Side-chain choices in a minibinder against a TIGR02444 family protein

Target, a TIGR02444 family protein from a Pseudomonadota bacterium: MNELPAHPFWGWSLEIYGRPGVEETLLDLQDRLGLDVNLLLFACWTGATGRGRLAGGEWTRLIDGTADWRANVVEPLRAIRRHLKDLGDKPGATALYETIKALELEAEHAAQLAIACMATDIGESDVAAAIQIADASANLEGCIAAAGLSLSDGDRALLISLARGCCGCPQA

Starting binder, 70 residues: SDVERKLERLRELVAEIRRRGITTPRARRAIAQAERFLRNARPELYDDDRAWRRAQLIIYWLELVLAEND

This is the structural model for those sequences.
């Protein structure tokens, strides 16, 4: 597929990944706790753009509605990518490895579009950074609770740091 | 290496945005991230999937900037 429909969530995510500490925190939560990075980003995006807070039932609906794509497209592509990396320099593996990395990233983009299209369209508004952070933090907590997870105090501190990194200007 | 090809692509896209005279705040922020990545690129990272992923995401962002101003 040459092009997915445009959505501001994807463009926002591209910028946010480059902010200090954001990628590291997202990957740590994914690798250690199995959290879906795209749902974490959506939780932050909703707060950062003034869309407020989603109810716990909405988080459950988003998790359930994207589980198949994650389990049967994204995760298998990631597993193939990791396996091809372990094969090293076998003939033909380098080109396939490059293609699989690109497909995995395209599958992540499609997952973001699916989340954004499933979610209720609240519309953005201009709110203070403190409100953005509080709403992003509440959304992260709602998403984690809907996923059935109970986090340590250290992991909760990581979520607050993530919310701050995704919203407004980070405190110096 | 894959990362070296991404570095070349980043340079091409930054040059193109500048050639077109695109100076929006979004373009400036995207260029700043690209240039920071280029300054910090080292040969030790050339086989690093995380470096590849970061470079590719910046490439997508620069491409989006170009598309928005086309």
């Amino acid at each position: 597929m040459n092009e997915l429909p445009a959505h501001p969530f994807w463009g926002w995510s591209l910028e946010i990944y480059g902010r200090p500490g954001v990628e590291e925190t997202l990957l740590d939560l994914q690798d250690r706790l199995g959290l879906d990075v795209n749902l974490l980003l959506f939780a932050c995006w909703t707060g950062a753009t003034g869309r407020g807070r989603l109810a716990g039932g909405e988080w459950t609906r988003l998790i359930d509605g994207t589980a198949d794509w994650r389990a049967n497209v994204v995760e298998p592509l990631r597993a193939i990518r990791r396996h091809l990396k372990d094969l090293g320099d076998k003939p033909g593996a380098t080109a396939l490895y490059e293609t699989i990395k690109a497909l995995e990233l395209e599958a992540e983009h499609a997952a973001q579009l699916a989340i954004a299209c499933m979610a209720t369209d609240i519309g953005e508004s201009d709110v203070a950074a403190a409100i953005q952070i509080a709403d992003a933090s509440a959304n992260l907590e709602g998403c984690i609770a809907a996923a059935g997870l109970s986090l340590s105090d250290g992991d909760r501190a990581l979520l607050i740091s993530l919310a701050r990194g995704c919203c407004g200007c980070p405190q110096a | 290496s894959d990362v070296e090809r991404k570095l070349e692509r980043l340079r091409e896209l930054v040059a193109e945005i500048r050639r077109r005279g695109i100076t929006t705040p979004r373009a400036r922020r995207a260029i700043a991230q690209a240039e920071r990545f280029l300054r910090n690129a080292r040969p030790e990272l050339y086989d690093d999937d995380r470096a590849w992923r970061r470079a590719q995401l910046i490439i997508y962002w620069l491409e989006l900037v170009l598309a928005e101003n086309d």

The site is largely helical. It combines the target's nonpolar W10, L14, Y17 and L105 with acidic E15, E23, D31 and E98 and basic R19, R81, K85 and K101. The binder meets it mainly through helix 3. All structures and effects on binding here are computed by a structure prediction model, not measured. Every substitution is in the binder, and each candidate is built on, and compared with, the running best.

What does Q33→W in helix 2 do?

Prediction: Affinity is expected to fall sharply. Q33 hydrogen-bonds to the backbone of target E15 and touches G18. Tryptophan gives up that bond and lies against target G18, R19 and P20. New salt bridges appear elsewhere, so the contacts leave the size of the loss unexplained.

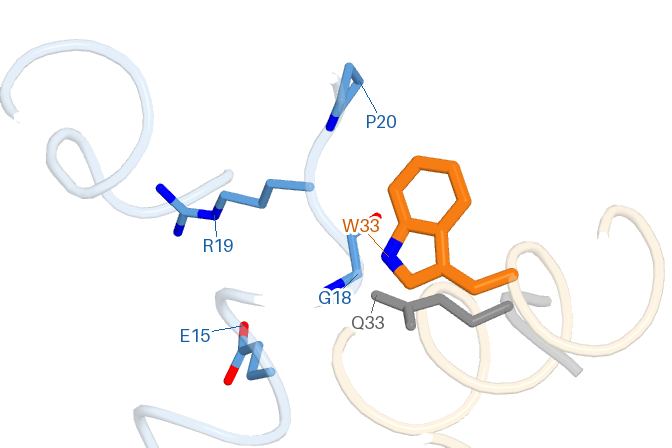
Q33→W near target E15, G18, R19 and P20, with the old side chain gray, the new one orange and target residues blue. These views use one predicted model apiece and draw its polar contacts as dashes; the text counts only contacts that most of the models share.

How does R29→Y in helix 2 fare with Y60→N and L64→F in helix 3?

Prediction: The candidate is far inferior by the score, with no reliable placement on the target. Originally, R29 pairs with target E15, Y60 rests on W10, L14 and L105, and L64 touches L14. Small, polar asparagine seems a poor cover for that nonpolar surface, but no substitution is isolated.

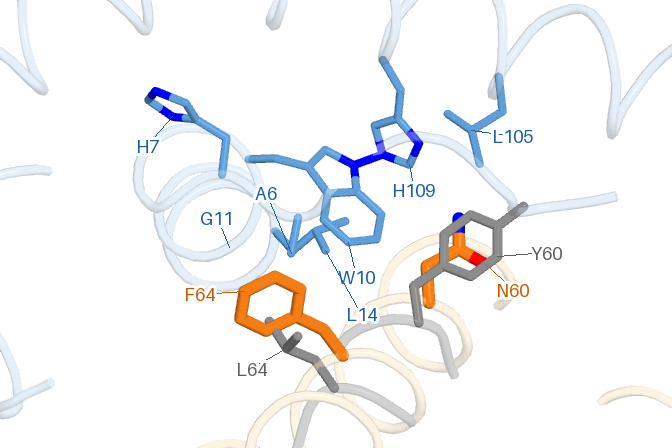
Y60→N and L64→F near target W10, G11, L14 and L105.

What follows from R5→H in helix 1 with L57→E and L64→H in helix 3?

Prediction: Predicted affinity decreases greatly, and the binding mode becomes uncertain. R5 has no lasting contact, whereas L57 lies against target L14, Y17 and L105, and L64 against L14. Burying a carboxylate there is a plausible cost, though the histidines may contribute.

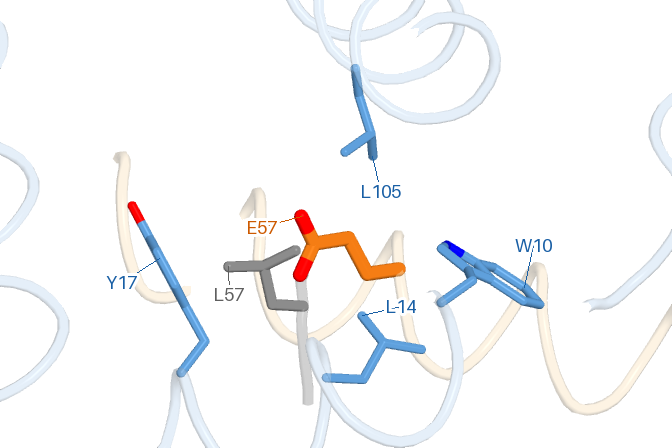
L57→E near target W10, L14, Y17 and L105.

What about R29→Y alone?

Prediction: This is expected to reduce affinity severely. Tyrosine cannot reproduce the salt bridge to target E15, and no dependable complex emerges to show whether charge or shape matters. Since this substitution suffices, its earlier combination says little about N60 or F64.

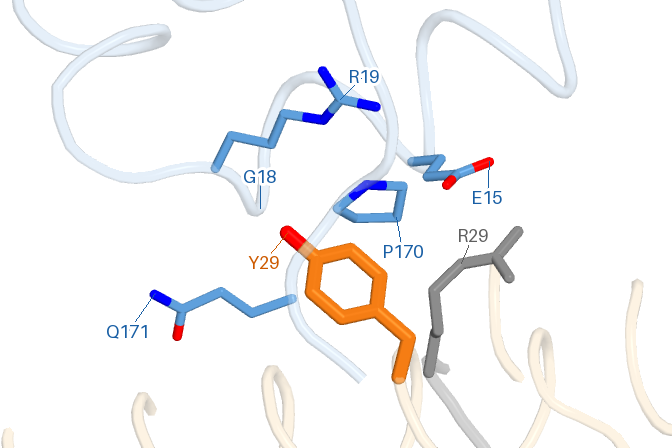
R29→Y near target E15, G18, R19 and P170.

What is the effect of L64→Y, near the end of helix 3?

Prediction: Predicted affinity decreases. Leucine touches target L14, while tyrosine reaches A6 and G11 instead, and binder Q33 loses its backbone hydrogen bond. The larger, more polar ring may fit this edge less well.

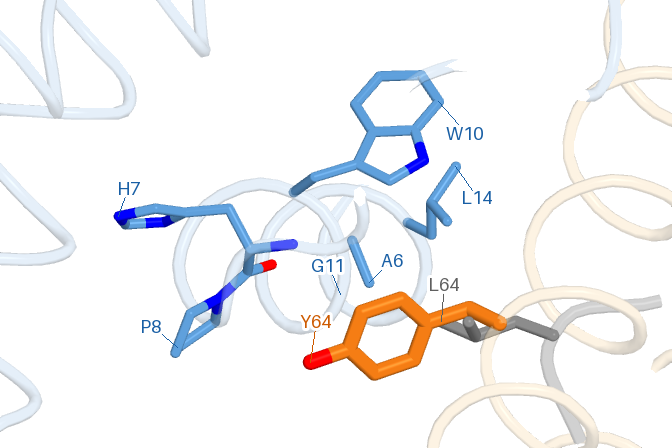
L64→Y near target A6, G11 and L14.

How does W61→F in helix 3 compare?

Prediction: It is superior by the score and becomes the running best. Both rings lie against target L14 and E15. Binder R50 gains a salt bridge to target D31 and binder L64 reaches G11, although binder L57 leaves L14. The smaller ring may let the helix settle more favorably.

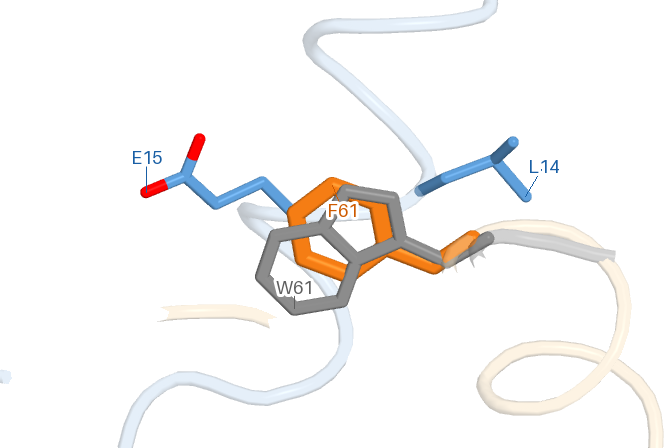
W61→F near target L14 and E15.

With F61 in place, what do R29→Y, Y60→F and L64→A do?

Prediction: Together they are expected to reduce affinity. Y29 trades the salt bridge with target E15 for a hydrogen bond to the G18 backbone. F60 retains tyrosine's nonpolar partners, but A64 only grazes target L14. Binder D2 also loses its pairing with target K101, so several causes are possible.

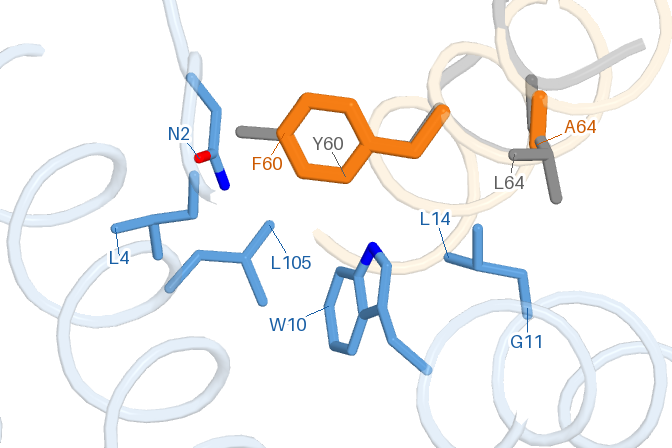
Y60→F and L64→A near target W10, G11, L14 and L105.

What does Q33→W do in the F61 background?

Prediction: Predicted affinity is essentially unchanged, and the running best stays. The backbone bond to target E15 again disappears, but the ring now lies on Y17 and G18, and binder L57 regains L14. The cost of this substitution apparently depends on its neighbors.

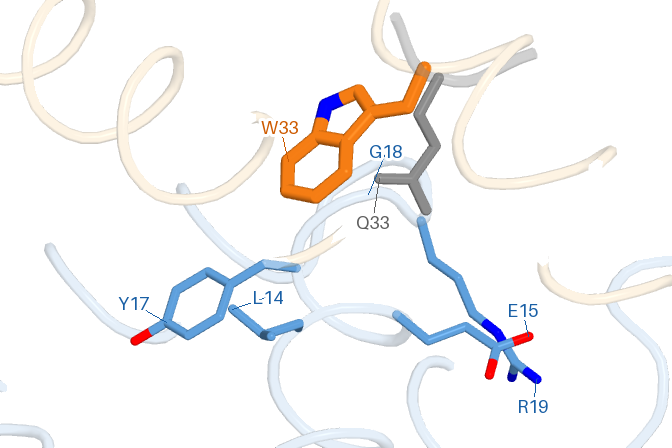
Q33→W near target E15, Y17 and G18.

Does E63→Q in helix 3 matter?

Prediction: The two designs are about level by the score, so E63 remains. Glutamate only brushes target N2 and glutamine has no persistent partner, consistent with a peripheral position.

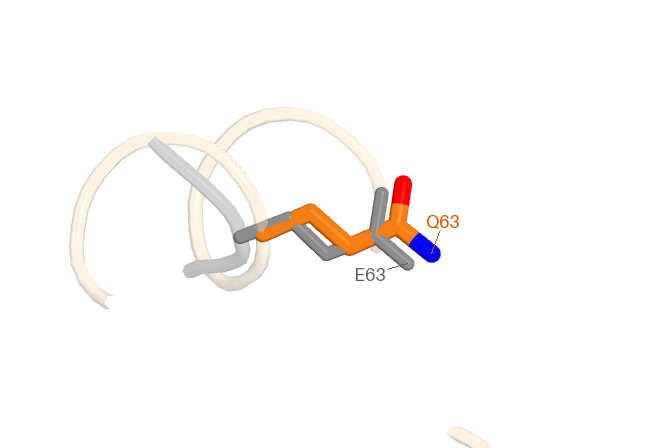
E63→Q, with no target residue close enough to be drawn.

What happens when R29→E accompanies Q33→W?

Prediction: Predicted affinity increases, and both are carried forward. E29 forms a salt bridge with target R19 while staying close to the like-charged E15, arginine's former partner. W33 again covers target Y17 and G18. Because W33 alone is neutral in this background, the gain probably comes from E29 or its cooperation with W33.

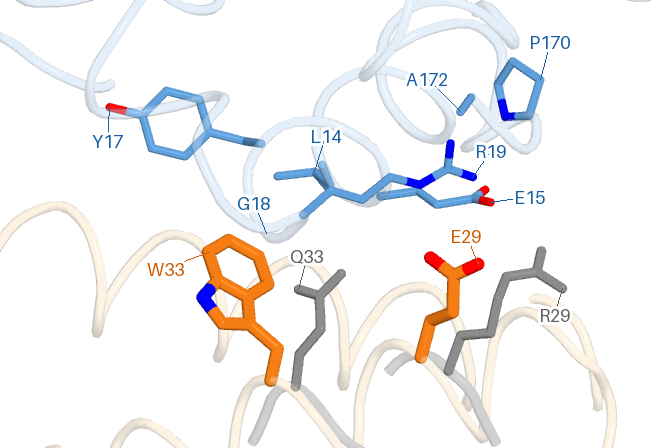
R29→E and Q33→W near target E15, Y17, G18 and R19.

How does D2→S in helix 1 fare with A51→F and R53→V in helix 3?

Prediction: The trio is expected to enhance affinity and enters the running best. Serine replaces a like-charge encounter with target E98 by a hydrogen bond. Position 51 has no steady target partner before or after, and V53 has less contact with target L105 than arginine does. Relief of repulsion is an attractive explanation, but is not tested separately.

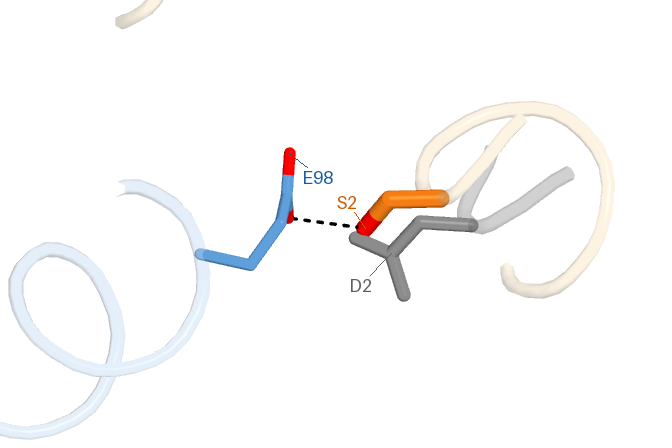
D2→S beside target E98.

What results from E29→R, L57→F and F61→Y?

Prediction: The result is far inferior by the score. R29 swaps target R19 for E15, while binder R26 loses its own bridge to E15. F57 adds contact with target L105, and Y61 adds a hydrogen bond to E15. Competition between the arginines or crowding by the rings could outweigh these additions.

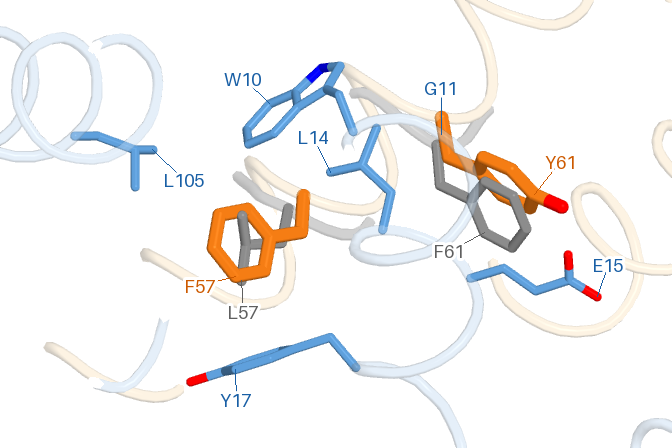
L57→F and F61→Y near target L14, E15, Y17 and L105.

What does D49→R, at the start of helix 3, do?

Prediction: A large drop in affinity is expected, and no trustworthy arrangement is found. D49 forms salt bridges with target R81, K85 and K101 and hydrogen-bonds to Y97. Arginine would bring positive charge into this basic cluster, probably turning attraction into repulsion.

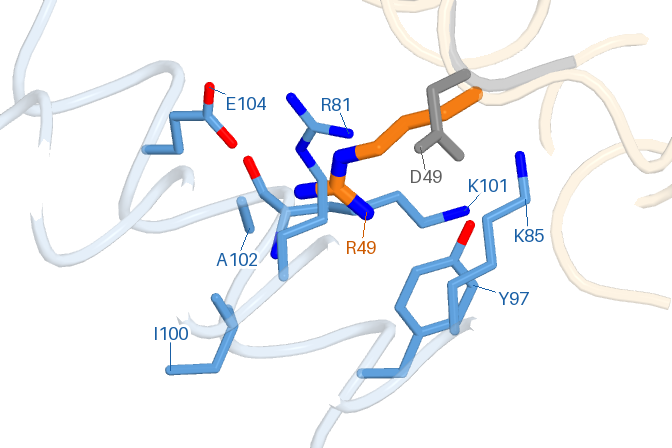
D49→R, overlaid on the earlier design's pose, near target R81, K85, Y97 and K101.

How do S2→G, L57→K and L64→V compare with the running best?

Prediction: Predicted affinity decreases steeply. Glycine loses the hydrogen bond to target E98, K57 still lies on L14 and Y17 but brings a charge, and V64 shifts from G11 to W10. Binder D49 also loses its packing against target R81 and K85. Any of the three could be responsible.

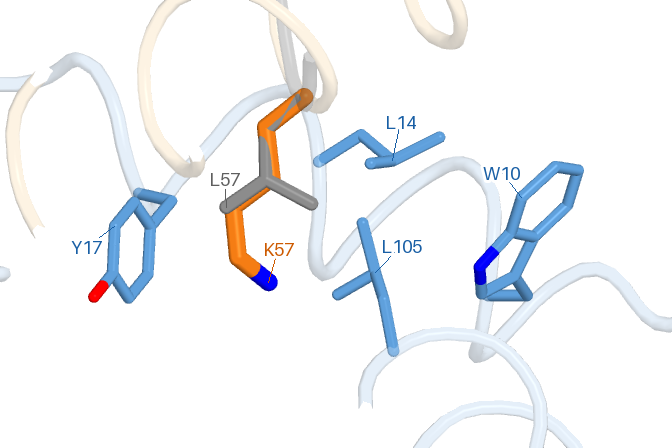
L57→K near target W10, L14, Y17 and L105.

What is the effect of D48→N, in the loop before helix 3?

Prediction: It is expected to reduce affinity greatly. D48 only skims target K85, and asparagine has no stable contact, so direct contacts explain little. The negative charge may help near the basic cluster, or aspartate may stabilize the start of the helix.

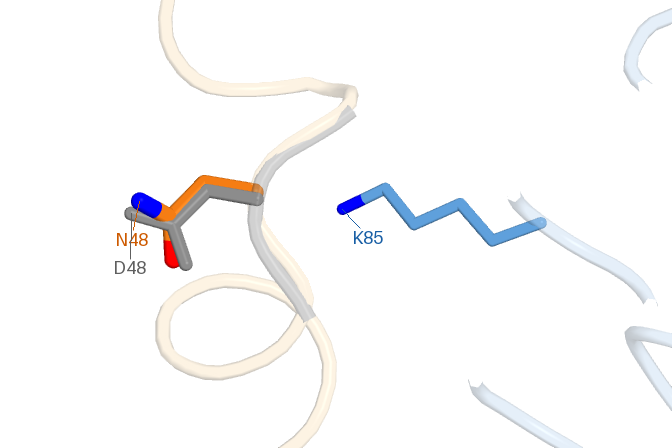
D48→N near target K85.

What comes of S2→A and W33→L with W52→N in helix 3?

Prediction: By the score this candidate is much inferior, and its position on the target is unresolved. Alanine lacks the hydroxyl that bonds to target E98, and leucine offers less surface to Y17 and G18. Asparagine removes a ring that rests on target K101 and A102 and bonds to E98. Their separate costs are unknown.

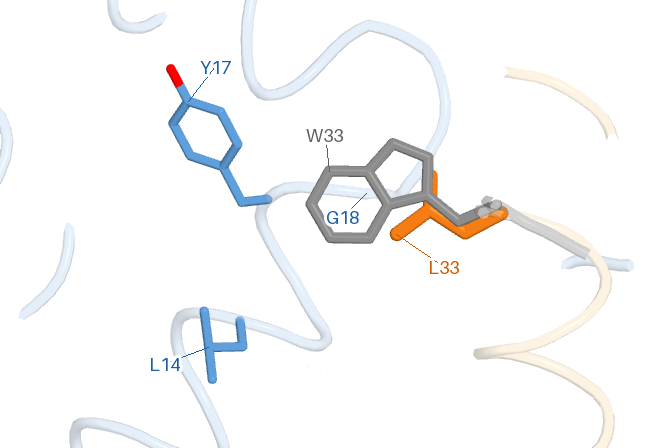
W33→L, overlaid on the earlier design's pose, near target L14, Y17 and G18.

What does W52→Q do by itself?

Prediction: Predicted affinity decreases sharply. Glutamine touches target Y97 but gives up tryptophan's contacts with E98, K101 and A102, and binder D49 loses packing on R81 and K85. The indole probably matters because it combines a broad nonpolar face with a hydrogen-bond donor.

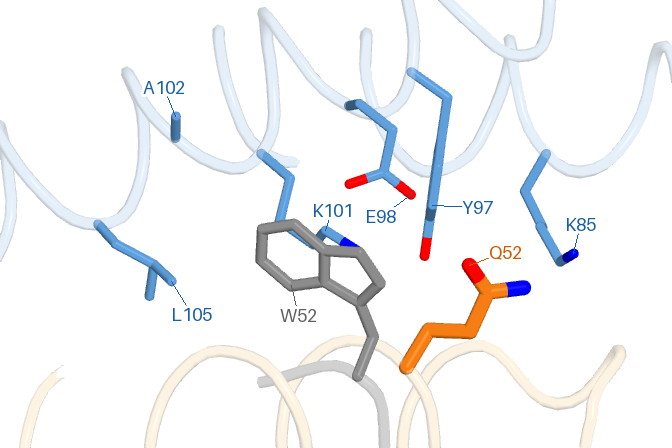
W52→Q near target Y97, E98, K101 and A102.

How do R50→K and R54→V in helix 3 fare?

Prediction: The pair is expected to reduce affinity drastically, leaving no convincing complex. R50 lies on target L27 and pairs with D31, while R54 pairs with E23. Lysine keeps the charge with a different reach, and valine removes it. Either may disrupt the fit to this acidic flank.

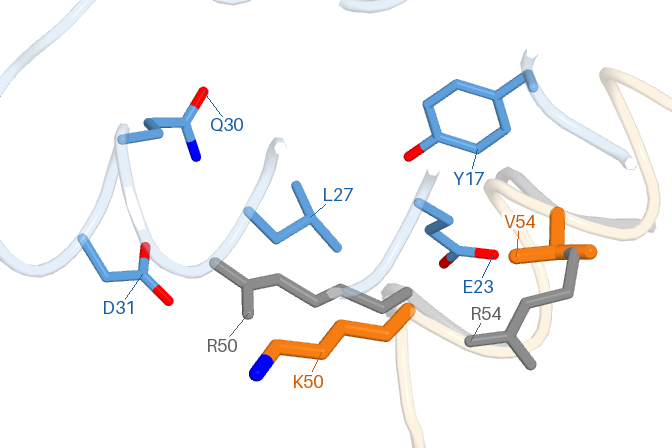
R50→K and R54→V, overlaid on the earlier design's pose, near target E23, L27 and D31.

The best design overall carries D2→S, R29→E, Q33→W, A51→F, R53→V and W61→F. It is far superior to the start by the score, and its interface is predicted with confidence.

Final binder: SSVERKLERLRELVAEIRRRGITTPRAREAIAWAERFLRNARPELYDDDRFWVRAQLIIYFLELVLAEND

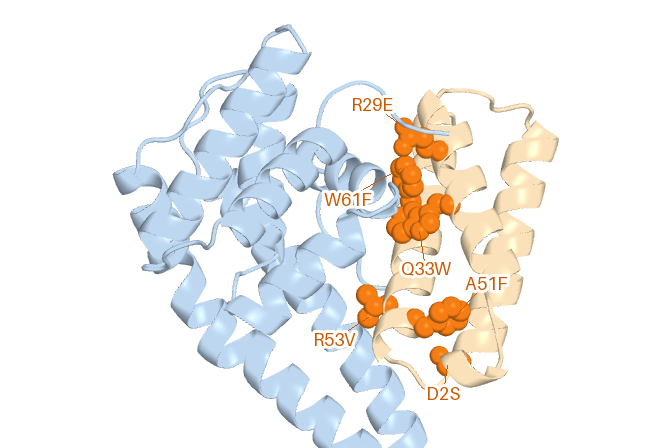
The final complex, with the target pale blue, the binder pale orange and side chains that differ from the start as orange spheres.

The predictions favor a nonpolar face on helix 3, with binder L57, Y60 and F61 covering target W10, L14, Y17 and L105. Phenylalanine is preferred to tryptophan at 61, and leucine to tyrosine at 64. Charges at 57 appear unwelcome, although they are tested only in combinations.

Around that face, the predictions favor acidic D48 and D49 by the target's basic cluster, W52 against target K101 and A102, and R50 and R54 facing target D31 and E23. In helix 2, binder E29 toward target R19 does well together with W33 over Y17 and G18. With less certainty, a small hydrogen-bonding residue at binder position 2 suits target E98. The clearest things to avoid are a positive charge at 49, a neutral amide at 48, a smaller polar residue at 52 and tyrosine at 29.